Student: The target is an antibiotic biosynthesis monooxygenase, and the binder is an 88-residue minibinder.

Target sequence: MITVSNRIPVHPDHSEAFEKRFQERLGLVDKMDGFIAYRLLRPTKEDQPYVVLTFWESEEKFRAWTSSDEFREQHKKERTLGPEAFTGPVQLEVHEIAQESGATLS

Starting design: DEEDEEDIEEFEEILSELRRLLREVEEKGNFDVIQYLTEMGNKLWYRFIELKKKARKKKFSEKFKKAEEELMELIQEVQIIIIDLFLI

Computed backbone of the complex, before any changes:
Amino acid sequence: MITVSNRIPVHPDHSEAFEKRFQERLGLVDKMDGFIAYRLLRPTKEDQPYVVLTFWESEEKFRAWTSSDEFREQHKKERTLGPEAFTGPVQLEVHEIAQESGATLS
Amino acid sequence: DEEDEEDIEEFEEILSELRRLLREVEEKGNFDVIQYLTEMGNKLWYRFIELKKKARKKKFSEKFKKAEEELMELIQEVQIIIIDLFLI
């Protein structure tokens, strides 16, 4: 099991529009084989980014998404947020889950 | 000066290569290329900022203005791809 994280530094004046855009997302990635879960993490301090946190069975399963016809055909330039919404570059990270504990999700 | 002219030309060649790779991502979706584009786009932006500092005692040329616009477009295109990974 791995995580794929998208760290997105959003200007505070655009936070509401950003969250709304993700609330209204198509969610085709959620239907991919090997997709486990999605979380949108809101920063608690202004100098921290939003984090789109996803969980996958394997990196190979995630890579199948990036090369899929679904992603490539649906990747659009129809966005409500322009470059002024972001305060810096987006960072994409992949991690293996080395340790975990806690509640069982149902 | 003339060194700035050569640096800008090298910079434009790198932009052209990254734009070619961006098209490859749009055609094939290779994640290694997506990660490379993200890293290089950020490095290229910081290098461009340093070039603007070296030219600060000169008027901005059409070359500088065009290069800045192309870099910002590339960064936006890369950001759109990365954000769309989980928006779609």

What is the site like?

Tutor: It combines target strands, including V52, T54 and L92, with helices bearing F22, F62 and F71, and nearby loops. The binder's third helix reaches into it, with the second alongside. All structures and binding effects here are predicted rather than measured.

Student: Is binding better after L85I, or not?

Tutor: Not better; it is predicted to be about unchanged. Isoleucine keeps leucine's contacts with target W65, T66 and F71, and trades L92 for F62. A similarly sized aliphatic group seems to serve equally well. L85 stays.

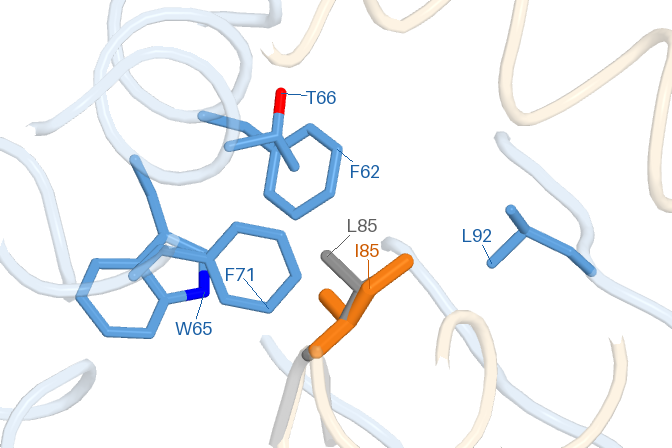
L85I by target F62, W65, T66, F71 and L92, with the old side chain gray, the new one orange and target residues blue. Dashes in these pictures mark polar contacts in a single prediction; the discussion ignores those that don't recur across predictions.

Student: Would the L85Y variant outcompete the starting design?

Tutor: No, it is expected to lose badly. Tyrosine also reaches target F62 instead of L92, but binder F86 loses target T54 and a backbone hydrogen bond to R25. The bulky ring may displace its neighbors.

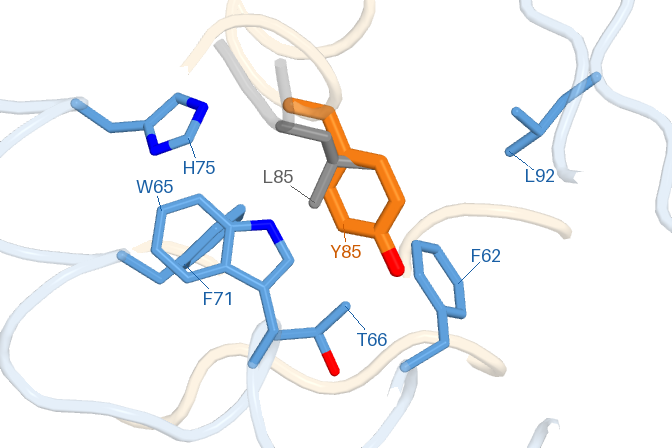
L85Y among target F62, W65, F71 and H75.

Student: Is Q35E+Q76P+I82L a poorer binder than the starting design?

Tutor: Yes, a poorer one in the model. E35 gives up a faint contact with target R63, P76 still meets target P83, and L82 keeps target V90 but loses L92. Proline may also strain the helix, though the causes cannot be separated.

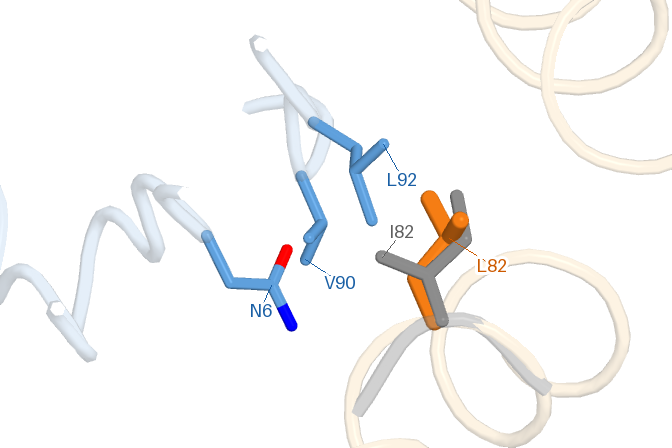
I82L beside target N6, V90 and L92.

Student: Is binding gained or reduced with F60K+F86V+I88R?

Tutor: Reduced, by prediction. Binder position 60 stays off the interface. At 86, valine keeps target V52 and T54 but loses the ring's reach to V4, N6 and F62. R88 abandons target W65 and F71 and approaches the like-charged R21. Either loss could contribute.

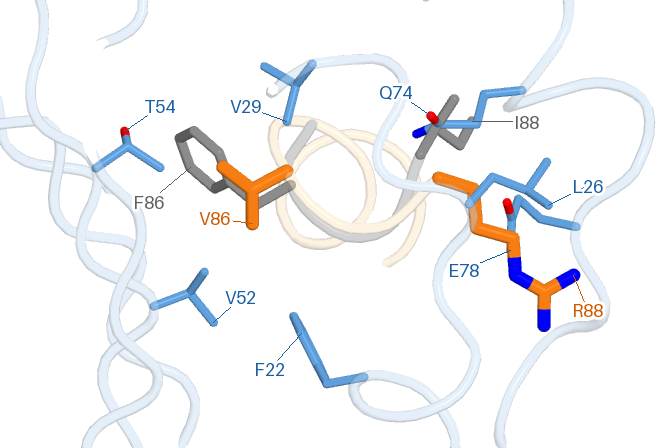
F86V and I88R with target L26, V52, T54 and Q74.

Student: Does L87P tend to improve or spoil binding?

Tutor: It is predicted to spoil it severely. L87 lies against target R21, F22 and R25 and hydrogen-bonds to the L26 backbone. Proline shifts toward target Y38 and V52 and loses that bond, plausibly because it has no amide hydrogen to donate.

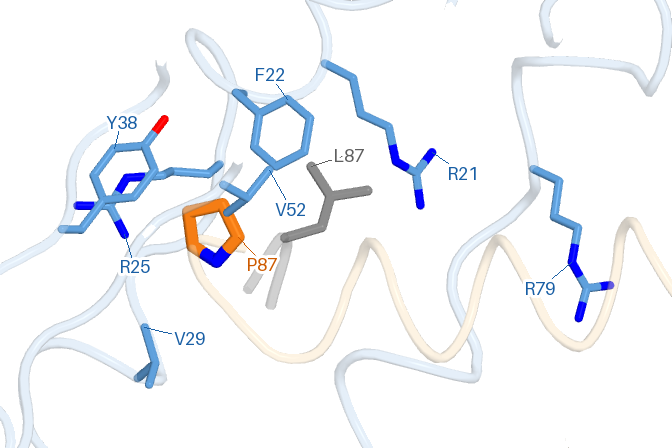
L87P near target F22, R25, Y38 and V52.

Student: Is binding better after N30S+F31L+Q79N, or not?

Tutor: Better, the predictions say, making this the best design so far. S30 grazes target T66, while L31 keeps target F62 and R63 but drops T66, L92 and V94. N79 retains glutamine's hydrogen bond to the target G88 backbone and adds one to V90. The shorter amide may fit better, but it is not tested alone.

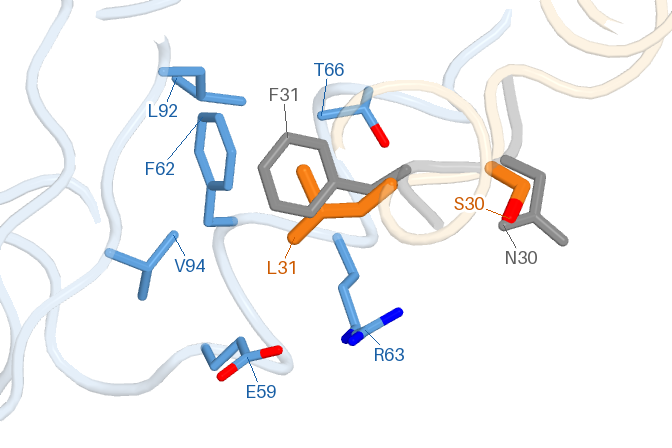
N30S and F31L near target F62, R63 and T66.

Student: Would K28G+I88R outcompete that design?

Tutor: No, it is expected to fall far behind. Binder position 28 hardly meets the target either way. R88 keeps backbone bonds to target G27 and L28 but loses F71 and H75, and binder E27 and G29 lose backbone bonds to the target. Glycine may loosen their loop.

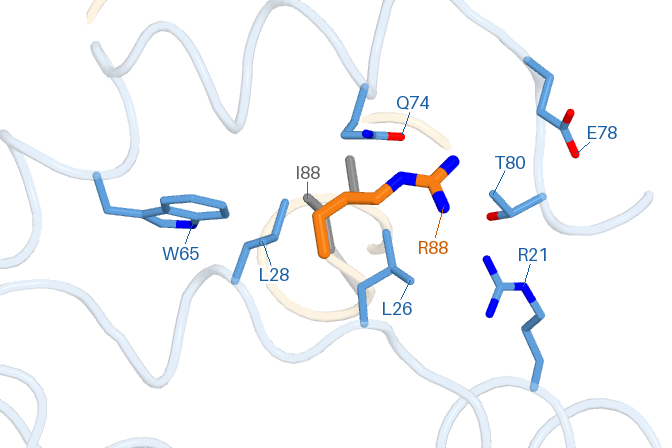
I88R by target L28, W65 and Q74.

Student: Is T38L+N79I+I80W a poorer binder than the best design so far?

Tutor: No, it is modelled as roughly equivalent, and is not kept. L38 sits more firmly against target V90, Q91 and L92, and W80 reaches target R79, L81 and F86. I79 cannot make asparagine's side-chain hydrogen bonds, so gains and losses may cancel.

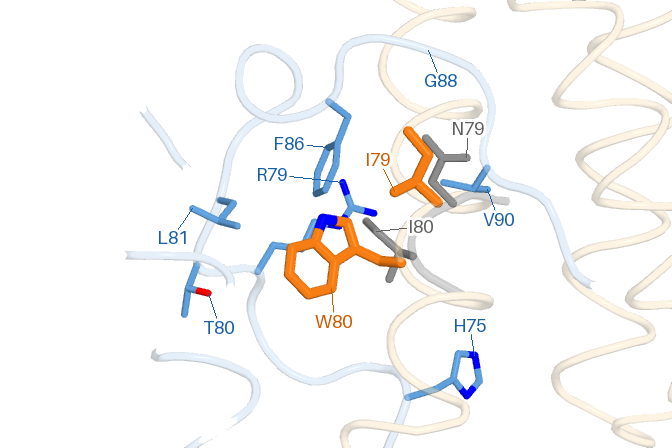
N79I and I80W near target R79, L81, F86, G88 and V90.

Student: Is binding gained or reduced with I34L+T38V?

Tutor: Gained, as computed, and both substitutions carry forward. L34 trades target T66 for a light touch on L92, and V38 skims target V90 to L92 as threonine does. Binder F86 picks up target L92 while binder L85 loses it. These contacts do not clearly explain the gain.

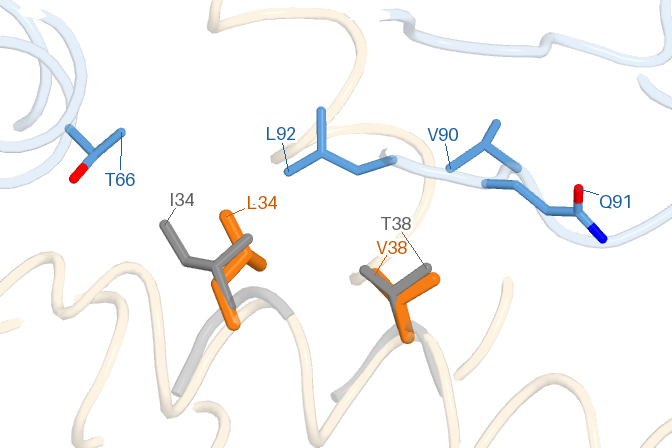
I34L and T38V beside target T66, V90, Q91 and L92.

Student: Does G29P tend to improve or spoil binding?

Tutor: It is predicted to improve it, and joins the best design so far. Glycine's backbone bond to target T66 gives way to a ring resting against target F71 and R72. Binder L31 now bonds to that T66, and binder E27 forms a salt bridge with target K76. Proline probably adds nonpolar contact while stiffening the loop.

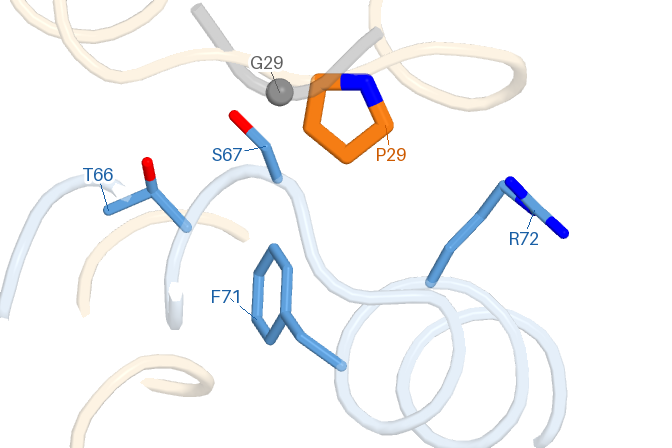
G29P next to target T66, F71 and R72.

Student: Is binding better after I80Y+L85W, or not?

Tutor: Not better; it is predicted to be much worse. Y80 leaves target T80 for R79, L81 and F86. W85 keeps target F71 but loses T66 and the backbone bond to W65. Given L85Y, excess bulk at 85 is the likelier cause.

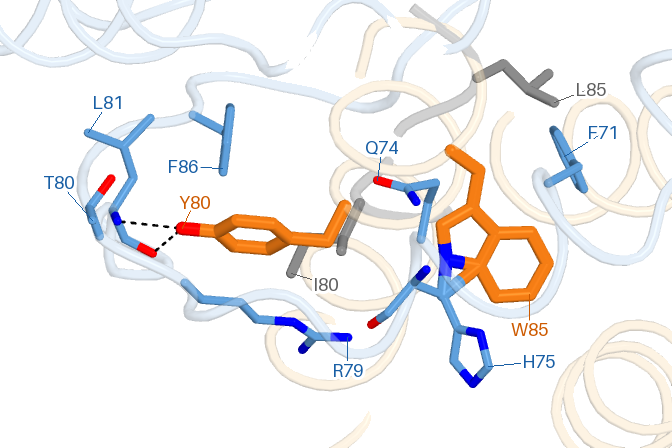
I80Y and L85W with target F71, R79, L81 and F86.

Student: Would I80E+L87N+I88R outcompete the best design so far?

Tutor: No, it would plausibly lose, going by the model. E80 gains a salt bridge and N87 hydrogen bonds with target R21. However, N87 loses leucine's backbone bond to target L26, and R88 leaves target W65, F71 and H75. The new polar contacts apparently do not compensate.

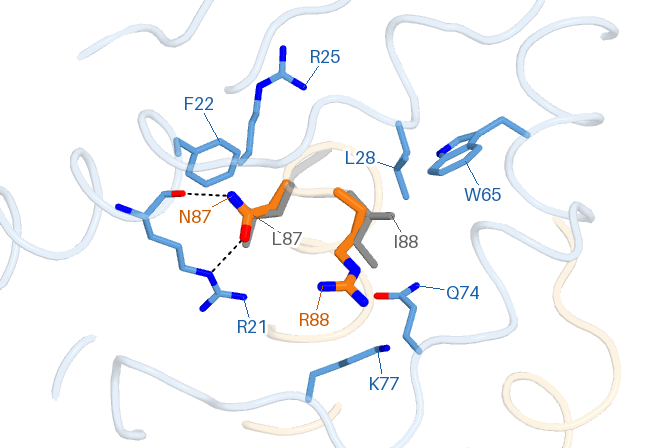
L87N and I88R near target R21, F22, Q74 and K77.

Student: Is N42Y+L85M+L87R a poorer binder?

Tutor: Yes, a poorer one by prediction. Y42 forfeits asparagine's hydrogen bonds to target V90 and Q91, and M85 trades target T66 for F62 and L92. R87 loses the target L26 bond and brings positive charge near target R21, where repulsion may add to the cost.

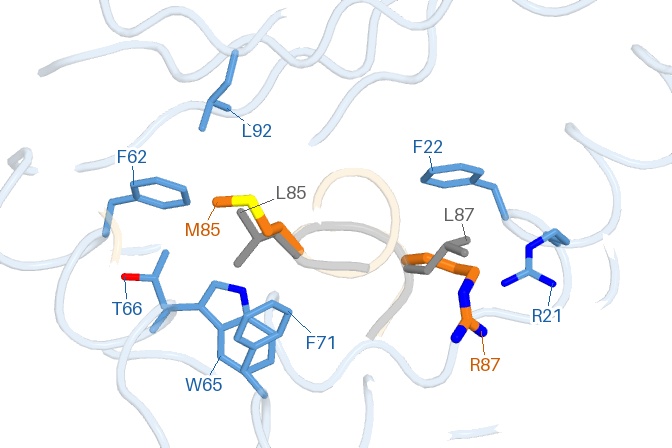
L85M and L87R among target R21, F22, F62, F71 and L92.

Student: Is binding gained or reduced with N79L?

Tutor: Sharply reduced, in the model. Leucine still touches target F86 and V90 but loses P89 and the hydrogen bonds to the G88 and V90 backbone. That suggests the amide matters, and that the substitutions accompanying N79I may have masked a similar cost.

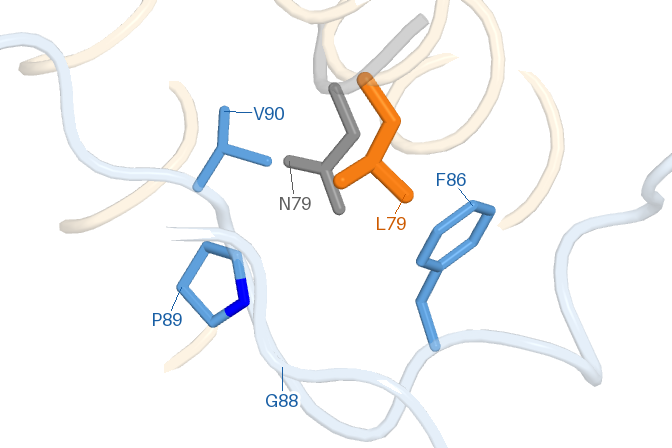
N79L against target F86, G88, P89 and V90.

Student: Does L31Q+N42Q+I82F tend to improve or spoil binding?

Tutor: It is expected to spoil it. Q31 loses target E59, Q42 loses the hydrogen bond to target Q91, and F82 still meets target V90 and L92. Binder I83 also slips off target V90. No substitution can be singled out.

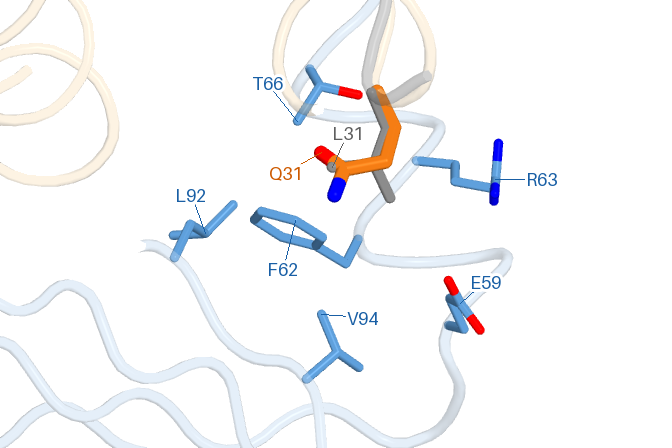
L31Q beside target E59, F62, R63 and T66.

Student: Is binding better after I88R alone, or not?

Tutor: Not better; it is predicted to be about the same, so I88 stays. Arginine keeps the backbone bonds to target G27, L28 and V29, and a salt bridge with E78 may offset lost side-chain contact with L28, F71 and H75. The earlier setbacks involving I88R may therefore reflect its companions or the different backgrounds.

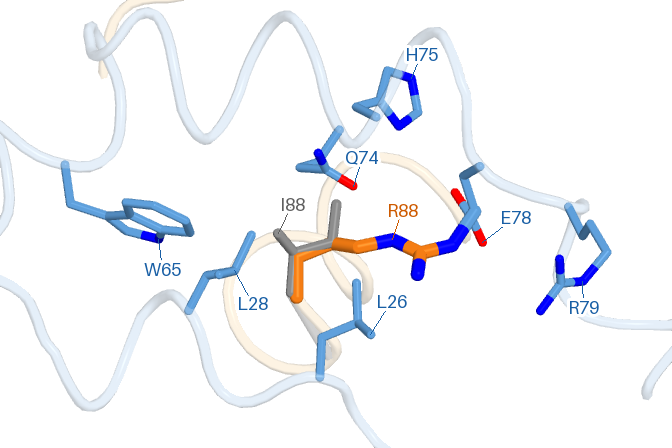
I88R with target L28, W65, Q74, H75 and E78.

Student: Which design is best overall?

Tutor: The one carrying G29P+N30S+F31L+I34L+T38V+Q79N. It is predicted to bind far better than the start, with a confidently modelled interface.

Final design: DEEDEEDIEEFEEILSELRRLLREVEEKPSLDVLQYLVEMGNKLWYRFIELKKKARKKKFSEKFKKAEEELMELIQEVNIIIIDLFLI

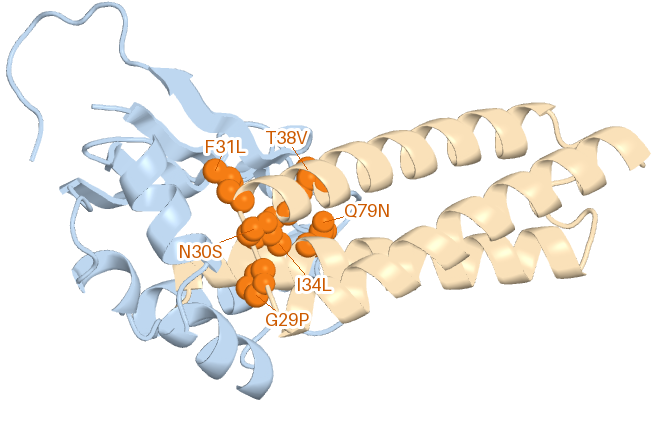
The final complex, with the target pale blue, the binder pale orange and side chains that differ from the start as orange spheres.

Student: What does this target want from a binder?

Tutor: The predictions favor a largely nonpolar end to the third helix. Binder I82 and I83 cover target V90, L85 meets target T66 and F71, F86 lies across the target's strands, and L87 rests against target F22. Position 88 bonds to the target through its backbone and can accept isoleucine or arginine.

Around that core, they favor asparagine at 79 for hydrogen bonds to the target backbone, and proline in the loop at 29. With less certainty, they support asparagine at 42 and aliphatic residues at 31, 34 and 38.

They disfavor large aromatics at 85, proline at 87 and leucine at 79. Shrinking binder F86, making 87 polar or placing glycine at 28 also looks risky, though those appear only in combinations.